Biochemist: The target is a DUF882 domain-containing protein from Pseudomonadota, possibly just one domain of it.

Target sequence: MASNTDRLSKHFTLREMTTTSSGLPNQPASPQVLDNLRSLCSQILEPVRAHYERPVIIHSGYRSPDVNKAVGGSSASQHVKGEAVDFHVSGHSVYDLAIWISNTLDYDQLILENFLPGIPTSGWVHCSFARNNRGQDLTKFKGSKMYHPGIILKPE

Starting minibinder: RVYRLDELIDEEEAREVLEEFLGEDNQDFIDDFMDTYDTWADEGEIEFFDLLDMFYYYLLRVRYR

Co-folded model of the target and the binder:
């Protein structure tokens, strides 16, 4: 298996993209998952890092099926394929980050996630990159099961 | 030592802060956390806030979905 210290890109390592609180093994087992992670880094994370010039803090990247189950993730989660990452940028509004991504980058799904209504620095960005990018924007407020279309500060 | 949040610190200073908070018996943990320091830094430096923010989220990562 690839080492957790391997660089995926200039500013991102396999280690930070695979760290998990679950205590379960979380090493990508396939070359395709590794290639997906590299694309995610090059197409999403590196442009963000270059724009903000601050650390991009990874909350969750790749999840093995066992890790995904342990953290309560959907069985269809793109994290299981190495296509999704949850993150924020140190010192910057999560809302503004989501808006910048929505206006600038090509992505599959972009979610302003675990977001407290009206608090731009809360939550995190969930972003995925795949071969058939939907460019889908959603907001999911903390404590709610509902996905709202668009990147919005408050429920309508 | 007292740092401003926007004060630039280097890798040695970052390690000293972590050693003060965690104790020097936690060197393996500190080494693991600091392994990616060069991806965070610009010309070997970060803002003190960045260290705190990254460390806080490193600890939270063990507990969230």

Where is the site?

Structural biologist: It centres on the target's V56 to H59 strand and takes in nearby loops and helical residues R15, E16 and R49. All structures and binding effects here are computed predictions, not measurements.

Biochemist: What do F33D, D42A and R65Y do to the starting binder?

Structural biologist: F33 has no steady target contact, D42 forms a salt bridge with target R49, and R65 grazes target V71 and W124. The mutant ranks far lower, with no reliable placement. Replacing a phenylalanine with a charge may disturb the fold, but no change is isolated.

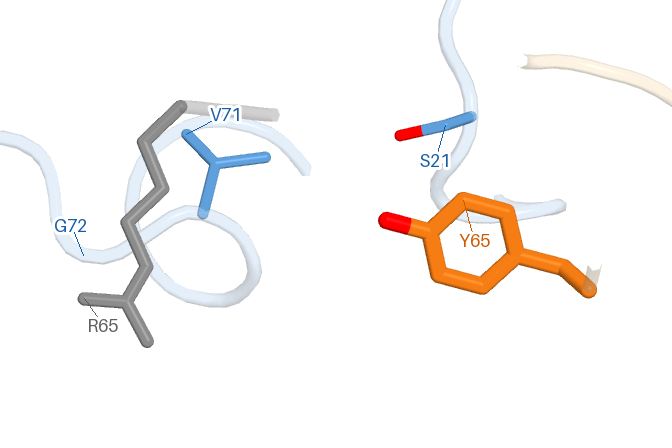
R65Y overlaid on the earlier pose near target S21, V71 and G72, with the old side chain gray, the new orange and target residues blue. Each close-up shows one of several predicted models, with close polar atoms joined by dashes; a bond that most other predictions lack is treated as absent in the text.

Biochemist: And D32N, T36I and W40Q, in helix 2?

Structural biologist: D32 brushes target R15, T36 rests on target T13, and W40 lies against target P55 while its backbone hydrogen-bonds to target R49. This mutant far outperforms the start in silico and becomes the best design so far. N32 hydrogen-bonds to target R15, and I36 meets target E16. Q40 keeps the backbone bond and adds hydrogen bonds to target E16 and the V56 backbone, while D42 switches its salt bridge to target K10. The amides probably suit this polar patch, though the credit is shared.

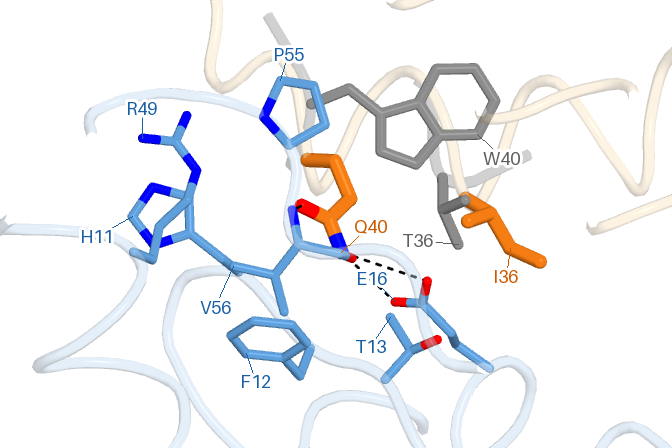
W40Q and T36I near target T13, E16, R49, P55 and V56.

Biochemist: Building on that, what about D53R and R61H in helix 3?

Structural biologist: D53 hydrogen-bonds to target H88 and S90, and R61 to the target backbone at E16, T19, I58 and H59. The mutant ranks far lower and cannot be placed confidently. Arginine probably cannot replace aspartate as an acceptor, and histidine may lack reach.

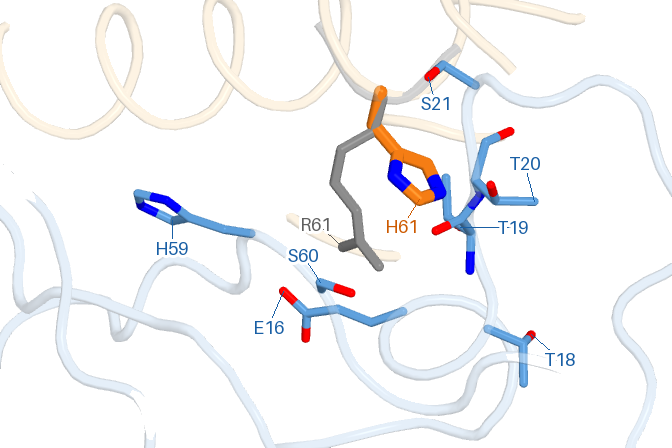
R61H overlaid on the earlier pose near target E16, T19, S21 and H59.

Biochemist: How do Q40W, D53E and M54Q fare?

Structural biologist: Q40 bonds to target E16, R49 and V56, D53 to target H88 and S90, and M54 covers target P55 and I57. This combination underperforms in silico. W40 loses the side-chain hydrogen bonds and E53 loses target H88, which may outweigh a new bond from Q54 to the target's V56 backbone.

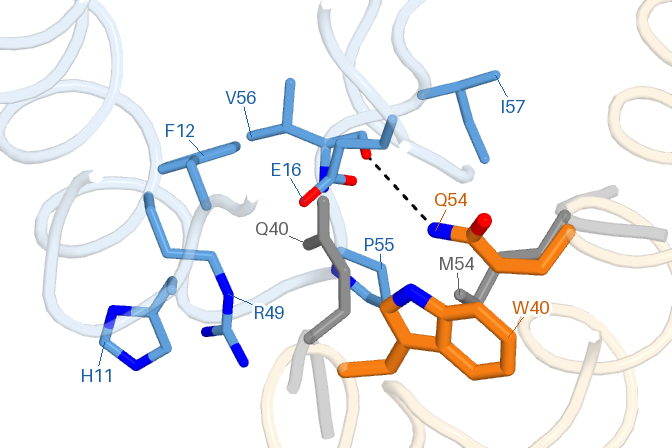
Q40W and M54Q near target E16, P55, V56 and I57.

Biochemist: What about Q40M, E47N and R63M?

Structural biologist: Q40 makes those same bonds, loop residue E47 pairs with target R54, and R63 hydrogen-bonds to the target's S21 backbone. The mutant ranks much lower, its position uncertain. Each change removes a polar group or charge, so the losses may add up.

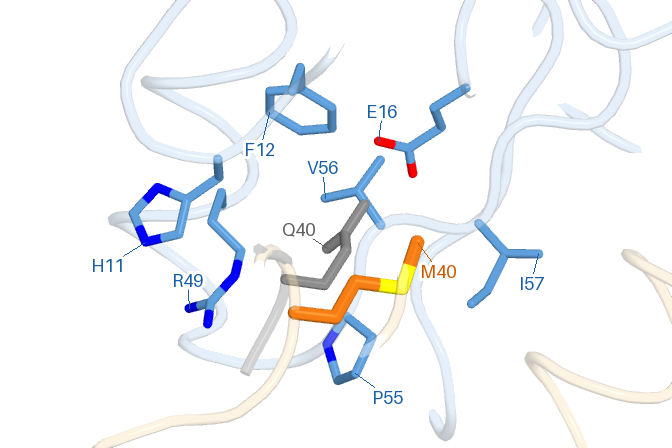
Q40M near target E16, R49 and V56.

Biochemist: And D35E with F55A?

Structural biologist: D35, in helix 2, forms a salt bridge with target R15; F55, in helix 3, has no steady target contact. The pair ranks far higher and becomes the best design so far. E35 keeps the bridge and reaches target T5, plausibly through its extra length. Y58 gains a hydrogen bond to target E16 and T39 meets target F12, although R61 loses target E16 and T19. A55 has no steady contact either, so any contribution is probably indirect.

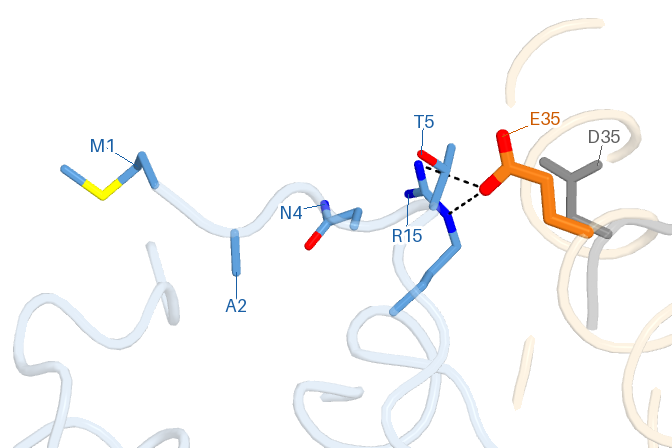
D35E near target N4, T5 and R15.

Biochemist: From there, what do E20K and M54L do?

Structural biologist: E20, in helix 1, has no lasting target contact, and M54 covers target P55 and I57. The mutant underperforms heavily in silico. L54 retains both partners, while T39 loses target F12 and T13. The contacts don't readily explain so large a drop.

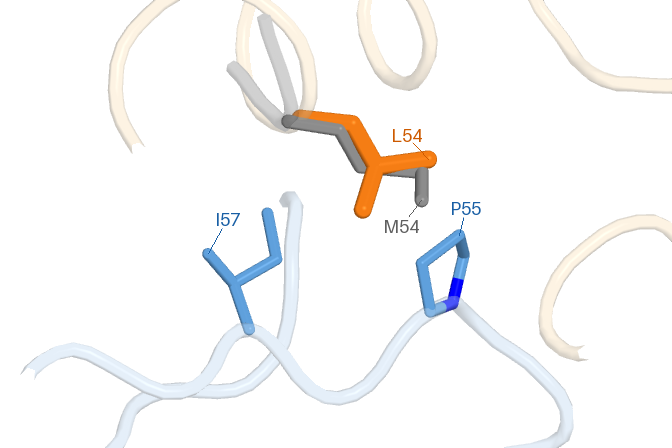
M54L near target P55 and I57.

Biochemist: How about E47I, F48Y and Y57V?

Structural biologist: E47 pairs with target R54, F48 has no steady target partner, and Y57 lies across target I57, H59 and H88. Together they rank far lower. I47 touches target R54 without a salt bridge, and V57 no longer reaches target H88. Either loss could matter.

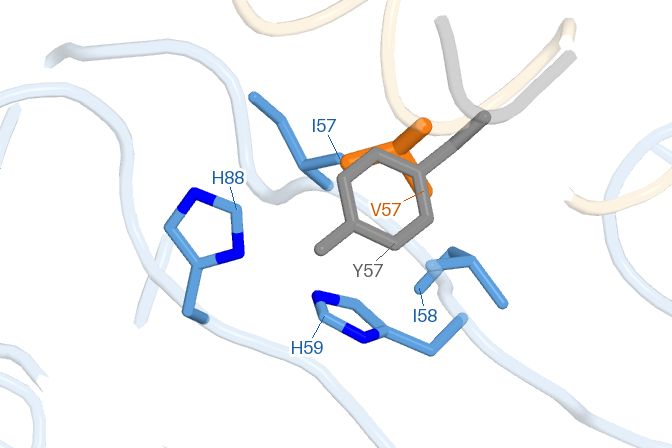
Y57V near target I57, H59 and H88.

Biochemist: And E47I and Y57V with N32D instead?

Structural biologist: E47 and Y57 start as before, and N32 hydrogen-bonds to target R15. This ranks lower than the best design so far. The salt bridge and target H88 contact disappear again, and D32 only skims target R15, suggesting that opposite charge alone doesn't secure that contact.

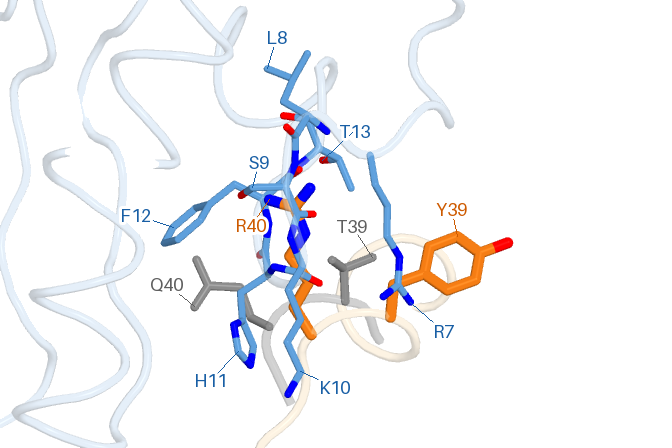
Q40R and T39Y overlaid on the earlier pose near target R7, H11, F12 and T13.

Biochemist: What happens with Q40Y, E47Q and R61E?

Structural biologist: Q40 bonds to target E16, R49 and V56, E47 pairs with target R54, and R61 touches target S21 and H59. The mutant ranks far lower, with no dependable placement. Bulk at 40, neutralizing 47 or reversing the charge at 61 could each be responsible.

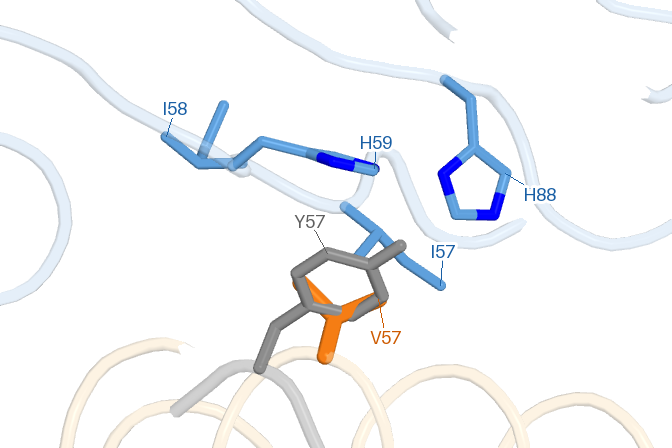

I need to put two of these mutants back in order: the Y57V close-up near target I57, H59 and H88 belongs with N32D, which follows T39Y, Q40R and D50W. In that earlier mutant, T39 initially nestles among target R7, H11, F12 and T13, Q40 makes its usual bonds, and D50 engages target R54, P55 and S90. It ranks far lower and has no confident placement, perhaps because the larger side chains crowd the interface.



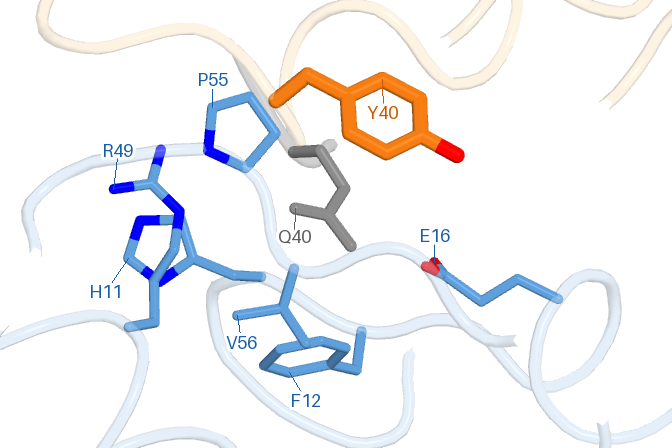
Q40Y near target E16, R49 and V56.

Biochemist: What about I36L, Y57S and Y58S?

Structural biologist: I36 touches target R15 and E16, Y57 spans target I57, H59 and H88, and Y58 contacts target E16, T19, I57 and I58. In silico the mutant underperforms by a wide margin, and its docking is unresolved. Serines are probably too small to replace the rings.

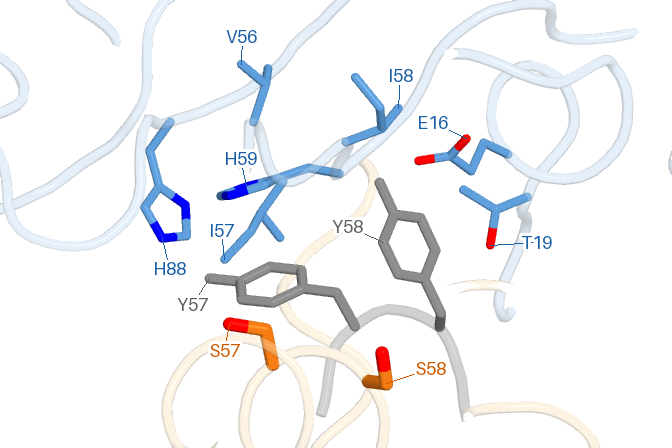
Y58S and Y57S near target E16, I57, I58 and H88.

Biochemist: And F49E, Y58L and R65T?

Structural biologist: F49 rests on target G91, Y58 hydrogen-bonds to target E16 and the I58 backbone, and R65 lies against target S21 and G23. The mutant ranks much lower, without a convincing pose. Leucine's lack of a hydroxyl is one possible cause.

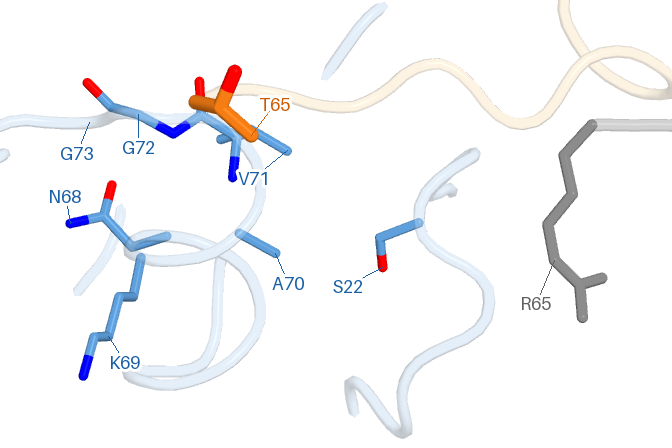
R65T overlaid on the earlier pose near target S22, V71 and G72.

Biochemist: How do Q40F, A41T and M54E compare?

Structural biologist: Q40 bonds to target E16, R49 and V56, A41 grazes target R49, and M54 covers target P55 and I57. They rank far lower, and no reliable complex emerges. Phenylalanine cannot make glutamine's side-chain bonds, and glutamate probably suits the nonpolar patch poorly.

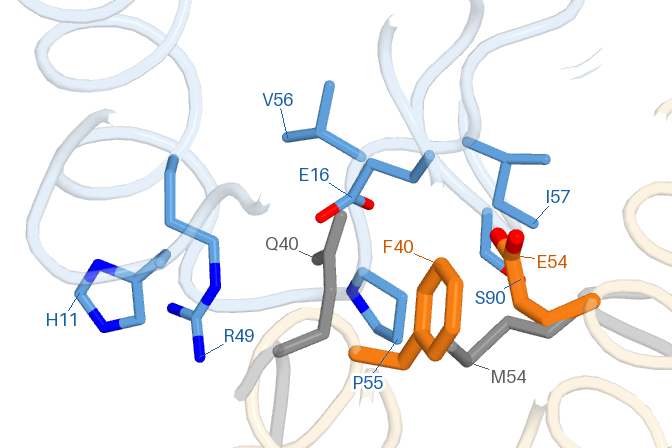
Q40F and M54E overlaid on the earlier pose near target E16, P55 and I57.

Biochemist: What of T39I, D50N and R61K?

Structural biologist: T39 contacts target R7 and H11 through T13, D50 engages target R54, P55 and S90, and R61 touches target S21 and H59. The mutant greatly underperforms in silico. I39 loses target F12 and T13, N50 loses the salt bridge to target R54, and K61 merely brushes target S21. Exact shape and charge seem to matter.

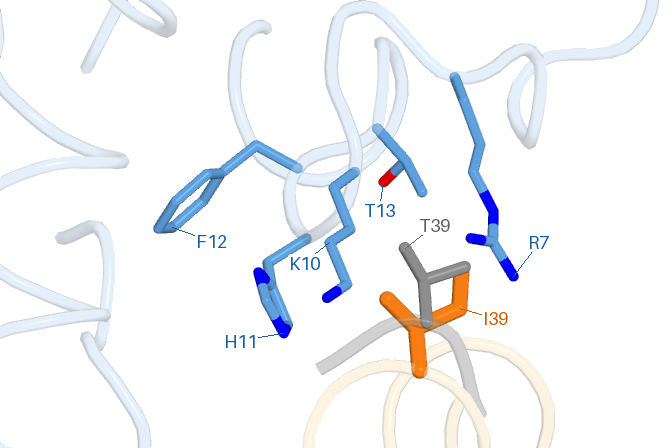
T39I near target R7, H11, F12 and T13.

Biochemist: And Y57V with L59K?

Structural biologist: Y57 spans target I57, H59 and H88, while L59 has no steady target contact. The pair ranks far lower. V57 again misses target H88, and K59, also without a steady partner, may disturb the binder's own packing. Y57V never appears alone, so its share is uncertain.

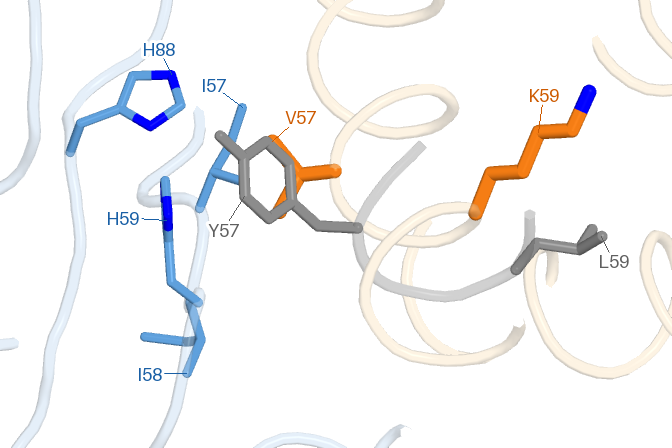
Y57V and L59K with target I57, H59 and H88.

Biochemist: Which design is best overall?

Structural biologist: The one carrying D32N, D35E, T36I, W40Q and F55A. It ranks far higher than the start, with a confidently predicted interface.

Final sequence: RVYRLDELIDEEEAREVLEEFLGEDNQDFIDNFMEIYDTQADEGEIEFFDLLDMAYYYLLRVRYR

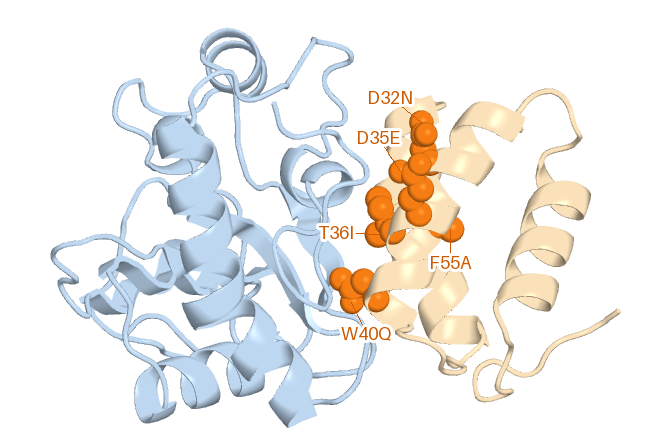
The final complex, with the target pale blue, the binder pale orange and side chains that differ from the start as orange spheres.

Biochemist: So what does this target want from a binder?

Structural biologist: In helix 2, the predictions favor N32 and E35 beside target R15, I36 against target E16, a small T39 by target H11, and the Q40 amide bonding to target E16 and V56. They favor acidic D42 facing target K10, E47 and D50 facing target R54, and D53 by target H88 and S90. Along helix 3, they favor methionine at 54 over target P55 and I57, tyrosines at 57 and 58 across the strand, and arginine at 61 reaching target H59. They argue against bulky replacements at 40, removing those acids, or shortening the tyrosines and R61, though each lesson comes from changes made in combination.